# Reading the interface of a minibinder for an Nlp family regulator

The binder covers a patch of helices and loops on an Nlp family transcriptional regulator from Rhodobacterales. This surface mixes aromatic and aliphatic side chains with exposed backbone and several charged residues.

Target sequence: MTKDAISWHPADVRAAVSKAGSTLAKIAEDAGLHVSTAQQALKRPCYAGEQAIAQFLGVPAHHIWPGRYDSAGLPKHPRIRKQLNADNSAVECQKEMAA

Starting minibinder, 94 residues: SLRERYRRLRREVVEYALERRDVFKPLYAEFMKNPGPEAYAKYIEKARKLFKKFLEEFLKENGLPPISDERIVNDFFYRLMLKLAPKLYREANQ

Structure prediction before any mutation:
């Protein structure tokens, strides 16, 4: 995988989830997240939603969204990194979707 | 109840397929060579066909009628993927 790898198109993520027998809403609910959290991950960085999709598909999140993760597989956004230690990824995802 | 018997059957079929998870590993390994959305689609199509084969085998071995309702097959496959996908991911990332 080159460092110029392109994120999966949102339609491709939806198709992968559907072919594997689920929906984004179902993935979010099964992960204990707000029903919209996985859908929001398609639009912008949202660590909790990204992890839920990745775990379900069995594909590392940095393969689906290479631009959102560093070479070590950690999210690039500093605020998201801090929030991982502070245990509030859903709130961070909502802040990033504001407006 | 019928609901309880359905869930029991689903659990048993999923466990049957998980016990044979080594057969799914080559499909996943092929996907991981160049993991993209098209490769994933091919992987999941083959995995679903393999699961349908295991479902058919399980039903025959237990004297149960075949299941052709794709909604039921999809529900069972979804439940399998919930358990199988993390296992394949962990084994590939050692």
């Amino acid at each position: 995988m080159t460092k110029d790898a392109i994120s999966w198109h949102p339609a491709d993520v939806r198709a992968a989830v559907s072919k594997a027998g689920s929906t984004l809403a179902k993935i979010a609910e099964d992960a204990g997240l707000h029903v919209s959290t996985a859908q929001q991950a398609l639009k912008r960085p949202c660590y909790a939603g990204e992890q839920a999709i990745a775990q379900f598909l069995g594909v590392p999140a940095h393969h689906i969204w290479p631009g959102r993760y560093d070479s070590a597989g950690l999210p690039k956004h500093p605020r998201i990194r801090k929030q991982l230690n502070a245990d509030n990824s859903a709130v961070e995802c909502q802040k990033e979707m504001a407006a | 109840s019928l609901r309880e018997r359905y869930r029991r059957l689903r659990r048993e079929v999923v466990e049957y397929a998980l016990e044979r998870r080594d057969v799914f590993k080559p499909l996943y390994a092929e996907f991981m060579k160049n993991p993209g959305p098209e490769a994933y689609a091919k992987y999941i199509e083959k995995a679903r066909k393999l699961f349908k084969k295991f479902l058919e085998e399980f039903l025959k071995e237990n004297g149960l009628p075949p299941i052709s309702d794709e909604r039921i097959v999809n529900d069972f496959f979804y439940r399998l993927m919930l358990k199988l996908a993390p296992k394949l991911y962990r084994e590939a990332n050692q």

All structures and effects on binding described here are computed, so they are plausible guesses and not measurements.

At the start, the binder's first two helices lie against target residues including Trp8, Ala16, Lys19, Leu57 and Val59. Its third helix reaches target Ala20, Ser22, Asp30, Phe56 and Pro60. Each trial mutates the current lead, meaning the best design so far, and is compared with it. Residues belong to the binder unless marked as the target's.

## Trial 1

Q: What do M32L in helix 1 and L82M in helix 3 do together?

A: The predicted effect is strongly negative, and the starting design stays. Met32 only grazes target Pro60 and His63, while Leu82 rests on target Phe56. Neither replacement holds a steady contact. Branched leucine may fit that aromatic ring better than flexible methionine, though the two mutations are not separated.

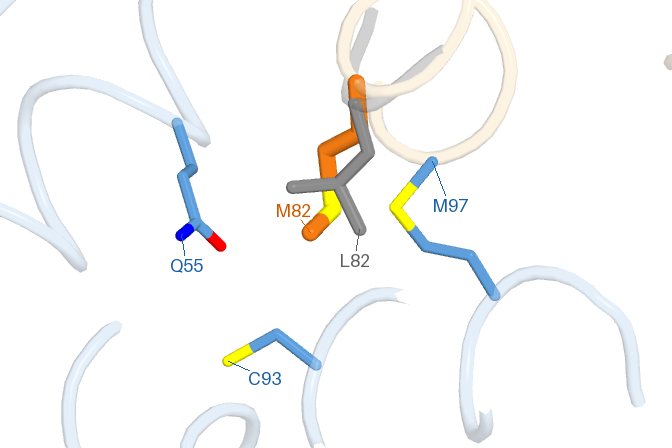
L82M near target Gln55, Cys93 and Met97, with the old binder laid onto the new pose, the old side chain gray, the new one orange and target residues blue. The close-ups each come from a single predicted structure, whose polar contacts are dashed; the text goes by what most predictions agree on, which may be fewer bonds.

## Trial 2

Q: How does Y78H in helix 3 fare?

A: It is computed to be strongly favorable and becomes the current lead. Like tyrosine, His78 hydrogen-bonds to target Asp30 and lies against target Ser22, Lys26 and Phe56. It gives up target Gly21 and adds a hydrogen bond to target Ser22, plausibly because its ring has two polar nitrogens. Elsewhere, Glu45 forms a salt bridge with target Lys19, and Arg79 no longer sits near the like charge of target Lys26. Any of these changes may contribute.

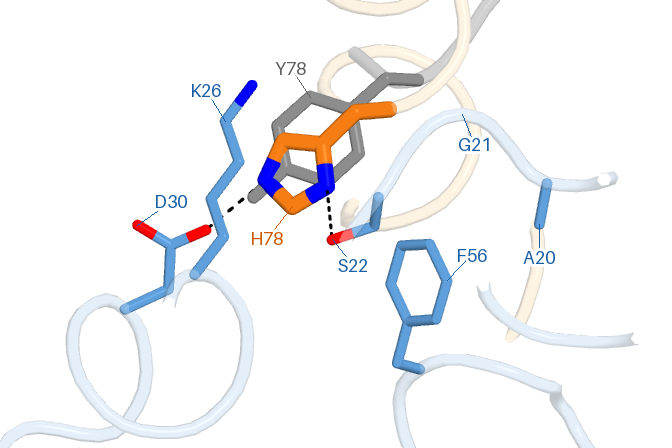
Y78H among target Ala20, Gly21, Ser22, Lys26, Asp30 and Phe56.

## Trial 3

Q: What follows from M81N and Y89M, both in helix 3?

A: The predicted effect is positive, and both join His78 in the current lead. Met81 touches target Ala20 and Phe56, whereas Asn81 keeps the ring contact and hydrogen-bonds to the alanine's backbone. Tyr89 meets only target Pro60, but flexible Met89 also spreads across target Gln55, Gly58 and Val59. Pro86 gains contact with target Gln55 too. The benefit could come from either mutation or both.

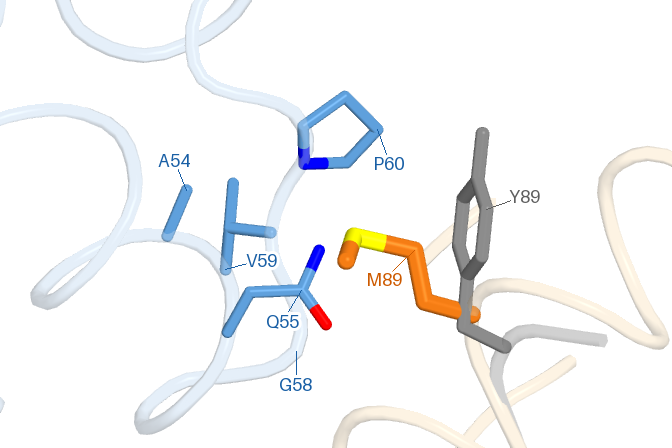
Y89M beside target Ala54, Gln55, Gly58, Val59 and Pro60.

## Trial 4

Q: What happens with Y28F in helix 1 and E45S in helix 2?

A: The pair is computed to be unfavorable and is dropped. Phe28 lacks the hydroxyl that bonds to the backbone of target Gly58, and Ser45 cannot form the salt bridge with target Lys19. Tyr40 also loses its bond to the backbone of target Leu57, while Pro86 and Met89 leave target Gln55. No single loss can be blamed.

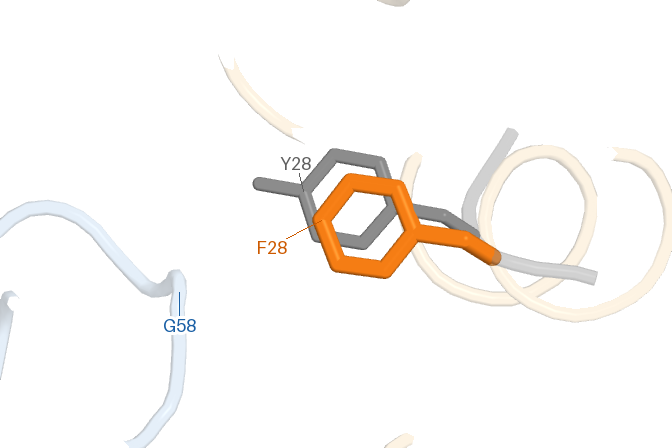
Y28F next to target Gly58.

## Trial 5

Q: How does the design respond to P37S in helix 2 and F77I in helix 3?

A: The predicted effect is strongly negative, so neither is kept. Pro37 sits against target Trp8 and Asp12, and Phe77 covers target Ala20. The variant binds in a different modelled pose, with Ser37 at target His63 and Ile77 lacking a steady partner. One or both of the original rings may help seat the binder.

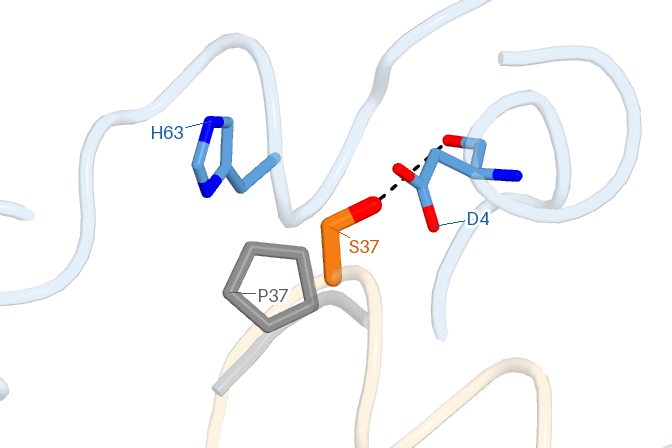
P37S with target Asp4 and His63, the old binder laid onto the new pose.

## Trial 6

Q: What does H78Y, a return to the starting residue, do?

A: It is computed to be about neutral, and His78 stays. Tyrosine keeps the bond to target Asp30 and regains target Gly21, but the bond to target Ser22 and the Glu45 salt bridge disappear. Those two interactions therefore seem insufficient to explain trial 2. Histidine's advantage may depend on its surroundings, which now include Asn81 and Met89.

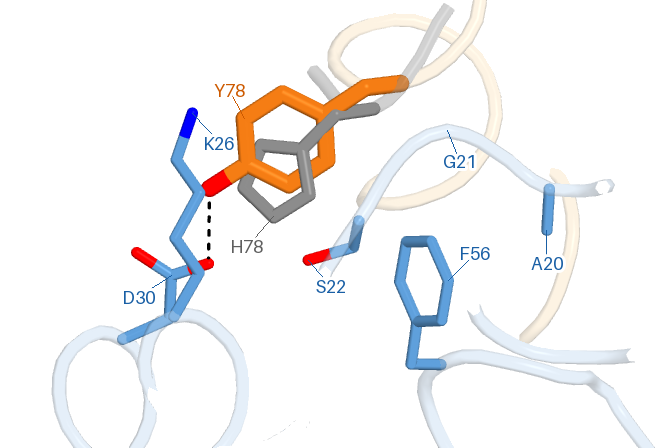
H78Y among target Ala20, Gly21, Ser22, Lys26, Asp30 and Phe56.

## Trial 7

Q: What comes of Y40L and R48L in helix 2?

A: The predicted effect is negligible, leaving the current lead in place. Leu40 retains tyrosine's packing against target Trp8, Leu57 and Val59 but loses the backbone bond and target Ala16, which Ile44 picks up. Position 48 only skims the target with either residue. Leucine appears to fill enough of this hydrophobic patch.

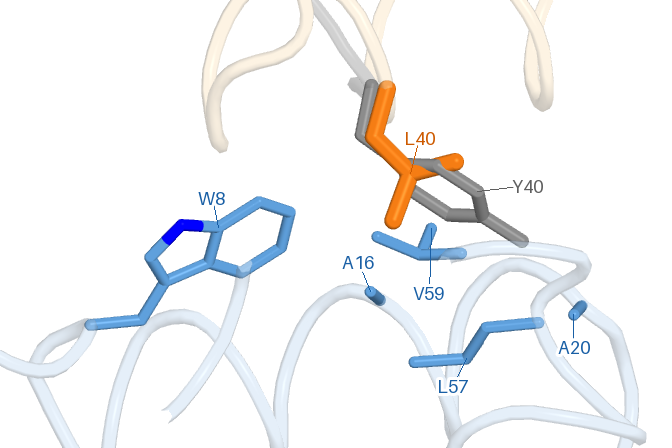
Y40L against target Trp8, Ala16, Ala20, Leu57 and Val59.

## Trial 8

Q: How do Y40F and E45D compare with the current lead?

A: They are computed to be roughly neutral and are not adopted. Phe40 preserves tyrosine's packing without its hydrogen bond, suggesting that the hydroxyl adds little. The shorter Asp45 still pairs with target Lys19, which Ala41 now touches as well.

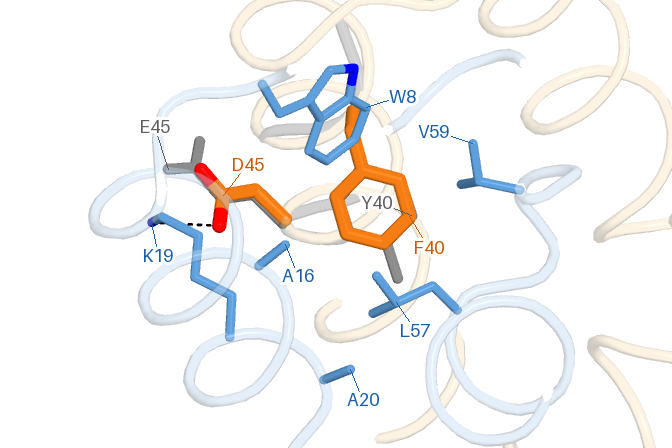
Y40F and E45D with target Trp8, Ala16, Lys19, Ala20, Leu57 and Val59.

## Trial 9

Q: What is the effect of D75S in helix 3?

A: It is computed to be strongly unfavorable and is discarded. Asp75 merely brushes target Lys26, while Ser75 bonds to the backbone of target Ala31 in a changed pose. The negative charge might help orient the binder, but so faint a contact does not explain the size of the loss.

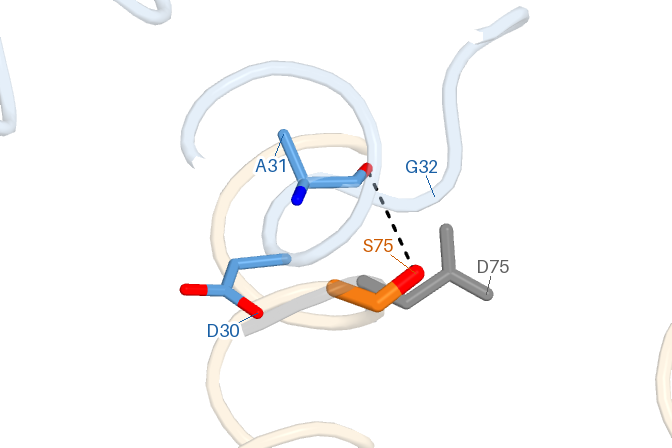
D75S near target Asp30, Ala31 and Gly32, the old binder laid onto the new pose.

## Trial 10

Q: What happens when E45L is combined with F77L?

A: The predicted effect is about neutral, and the current lead stands. Leu45 gives up the salt bridge with target Lys19, while Leu77 covers target Ala20 as phenylalanine does. The charge pair looks dispensable, and covering the small alanine apparently needs no aromatic ring.

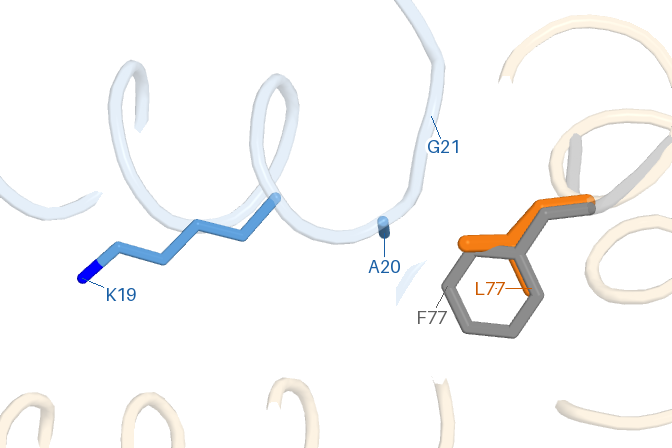
F77L beside target Lys19, Ala20 and Gly21.

## Trial 11

Q: How do F31T in helix 1 and N74T in helix 3 fare?

A: Their predicted effect is negative, so both are set aside. Thr31 loses phenylalanine's contact with target Val59, whereas Thr74 still meets target Gly21. Tyr28 gains packing against target Gly58 and His78 against target Gly21, but Pro86 leaves target Gln55. Lost hydrophobic bulk at 31 is the likelier cause, although it is not tested alone.

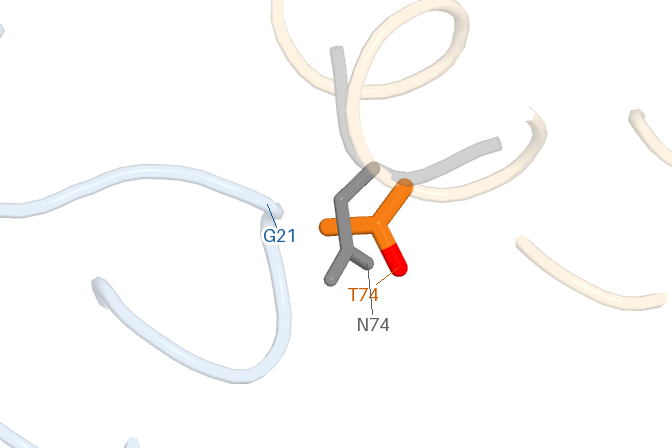
N74T next to target Gly21.

## Trial 12

Q: What do F31W and N81I do together?

A: This combination is computed to be strongly unfavorable and is not kept. Trp31 reaches beyond target Val59 to target Trp8, Leu57 and Gly58, while Tyr40 loses target Val59 and its backbone bond. Ile81 stays against target Phe56, but its side chain cannot hydrogen-bond to target Ala20. Pro86 also leaves target Gln55. Tryptophan may crowd Tyr40, the polar group at 81 may be missed, or both.

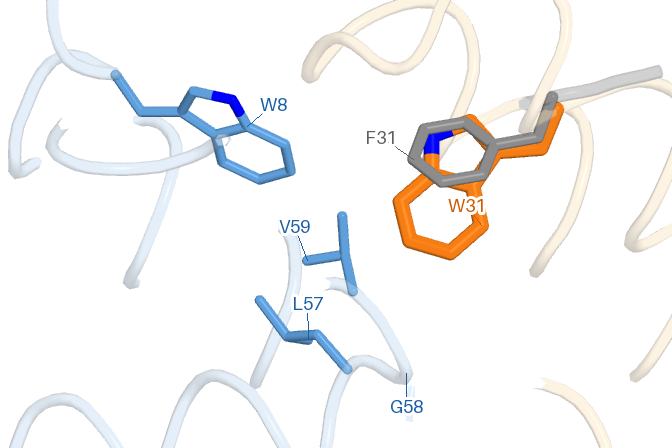
F31W with target Trp8, Leu57, Gly58 and Val59.

## Trial 13

Q: What does Y40V do?

A: The predicted effect is negative, and Tyr40 remains. Valine keeps target Trp8 and Val59 but loses target Ala16 and Leu57. Pro35, Ala41 and Ile44 gain contacts, yet Phe31 leaves target Val59 and Asn81 loses its backbone bond. Leucine and phenylalanine both reach target Leu57, so valine is probably too short.

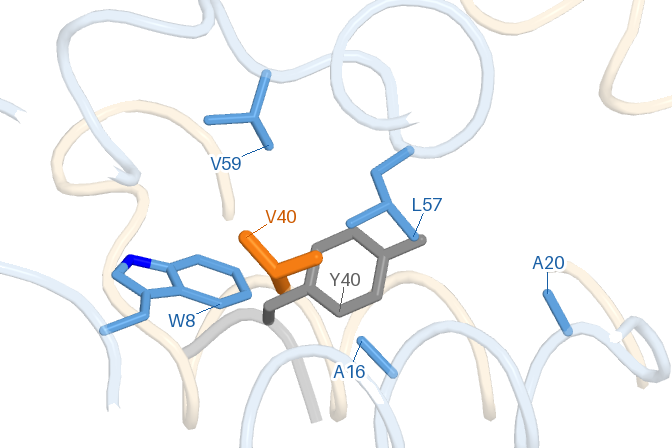
Y40V against target Trp8, Ala16, Ala20, Leu57 and Val59.

## Trial 14

Q: How does the design respond to I44W in helix 2?

A: The mutation is computed to be strongly unfavorable and is dropped. Ile44 lies against target Lys19 and Ala20, and tryptophan keeps only the alanine. The Glu45 salt bridge goes, as do the contacts of Asn74 with target Gly21 and Phe77 with target Ala20. The bulky indole probably props its neighbors away from the surface.

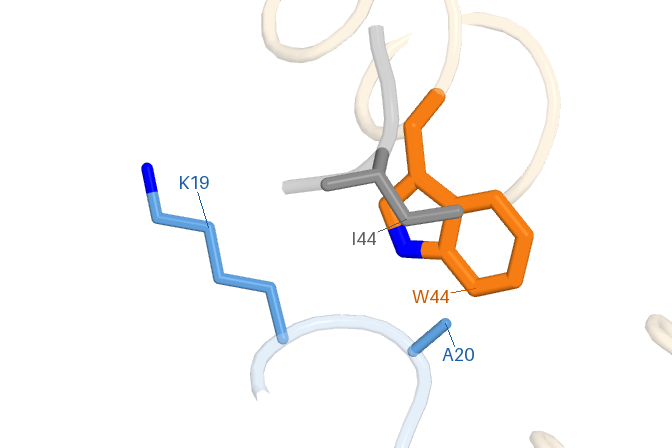
I44W beside target Lys19 and Ala20.

## Trial 15

Q: What comes of pairing Y40F with N74E?

A: The predicted effect is close to neutral, and the current lead is unchanged. Phe40 again keeps the packing without the backbone bond. Glu74 hardly reaches target Gly21, and the Glu45 salt bridge is lost, suggesting that neither contact is essential.

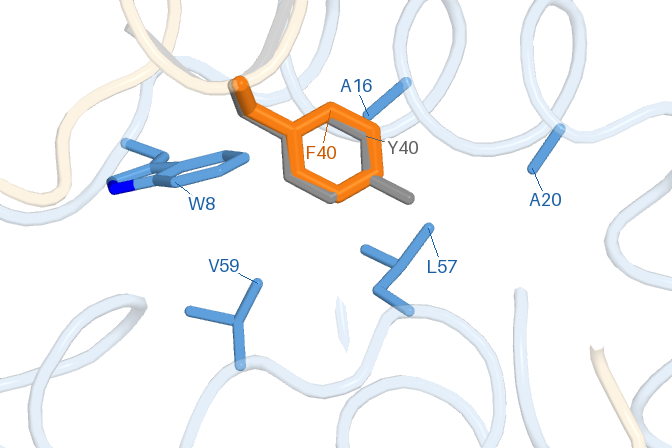
Y40F among target Trp8, Ala16, Ala20, Leu57 and Val59.

## Trial 16

Q: What happens with A85Y in helix 3?

A: It is computed to be about neutral, so Ala85 stays. Alanine only skims the surface, whereas tyrosine lies on target Phe56, Leu57 and Gly58. Met32 gains target Pro60, but Pro86 and Met89 both lose target Gln55. The gains and losses may cancel.

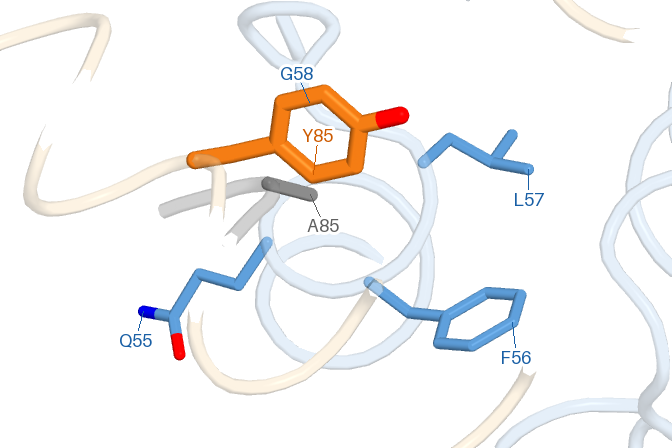
A85Y with target Gln55, Phe56, Leu57 and Gly58.

## Trial 17

Q: What does R48L do alone?

A: Its predicted effect is negligible, and it is not carried forward. Arg48 grazes target Lys19 and Gly21, and leucine makes no lasting contact. Although Arg48 bonds to the backbone of target Lys19 in the starting design, it seems peripheral in the current lead.

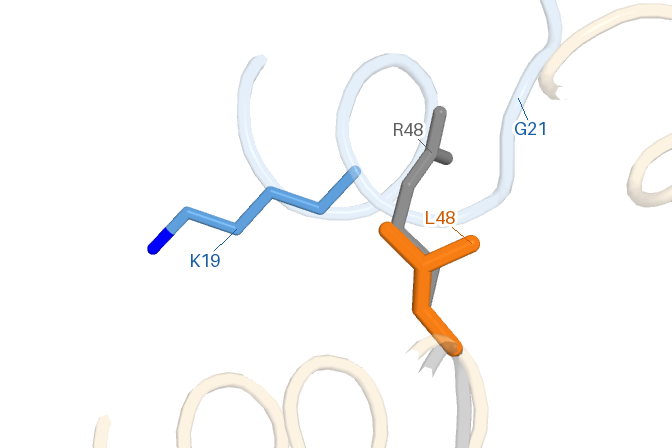
R48L near target Lys19 and Gly21.

## Trial 18

Q: How do P35M, in the loop before helix 2, and P37E fare?

A: The predicted effect is strongly negative, and both prolines stay. Pro35 rests on target His63, and Pro37 on target Trp8 and Asp12. The variant cannot be placed reliably, so its contacts are unknown. Removing the prolines may loosen the turn, and Glu37 could repel target Asp12.

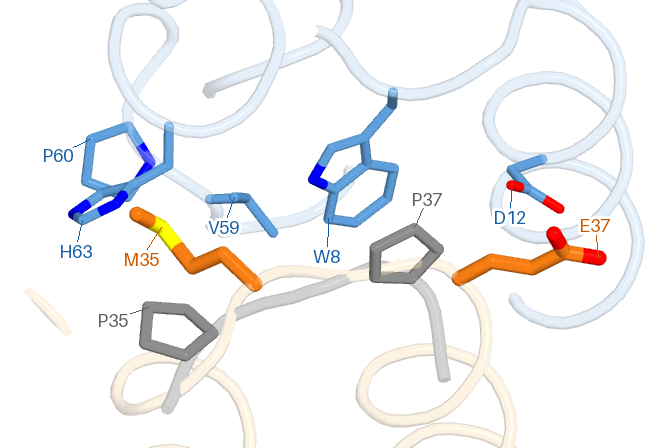
P37E and P35M with target Trp8, Asp12, Val59, Pro60 and His63, the variant laid onto the earlier design's pose.

## Trial 19

Q: What does Y40F do alone?

A: It is computed to be essentially neutral, and the current lead holds. Phe40 still covers target Trp8, Ala16, Leu57 and Val59, although the backbone bond is gone and Pro86 leaves target Gln55. This supports the inference that position 40 contributes mainly through hydrophobic reach.

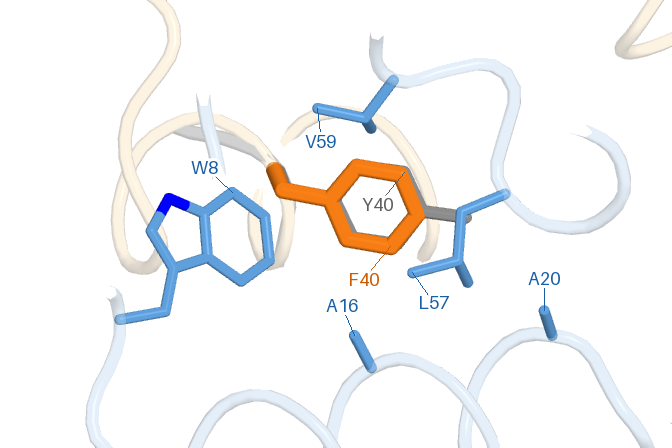
Y40F against target Trp8, Ala16, Ala20, Leu57 and Val59.

## What this target wants from a binder

The best design comes from trial 3 and carries Y78H, M81N and Y89M. Relative to the start, their predicted effect is strongly positive, and the interface is modelled with confidence.

Final sequence: SLRERYRRLRREVVEYALERRDVFKPLYAEFMKNPGPEAYAKYIEKARKLFKKFLEEFLKENGLPPISDERIVNDFFHRLNLKLAPKLMREANQ

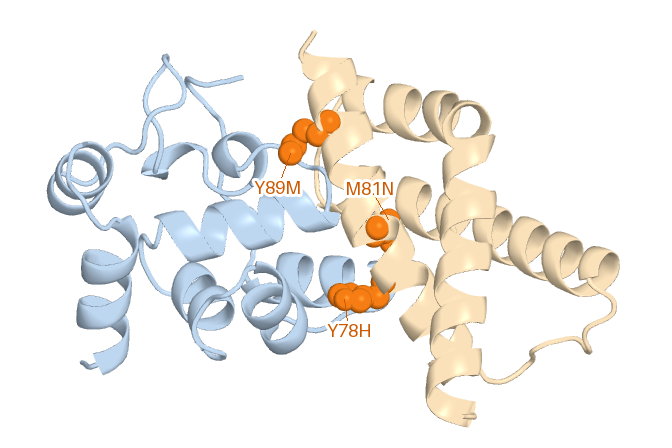
The whole final complex, with the target pale blue, the binder pale orange and the side chains changed by Y78H, M81N and Y89M as orange spheres.

The predictions favor hydrophobic cover over target Trp8, Leu57 and Val59, with tyrosine, phenylalanine or leucine at 40 and phenylalanine at 31. Over target Ala20, they favor isoleucine at 44 and accept phenylalanine or leucine at 77.

Along helix 3, they favor a ring at 78 that hydrogen-bonds to target Asp30. Histidine is preferred at first, though tyrosine does about as well once the favorable pair of Asn81 and Met89 is present. Asp75 is worth keeping despite its faint contact. So are Tyr28, Pro35, Pro37 and Leu82, although the evidence for these, as for Phe31, comes only from paired mutations.

Positions 45, 48, 74 and 85 appear more tolerant. The predictions argue against shortening 40 to valine, placing tryptophan at 44, or replacing both prolines around the start of helix 2. Extra contacts bring no computed gain in the variants where a larger side chain at 31 or 85 is accompanied by losses among its neighbors.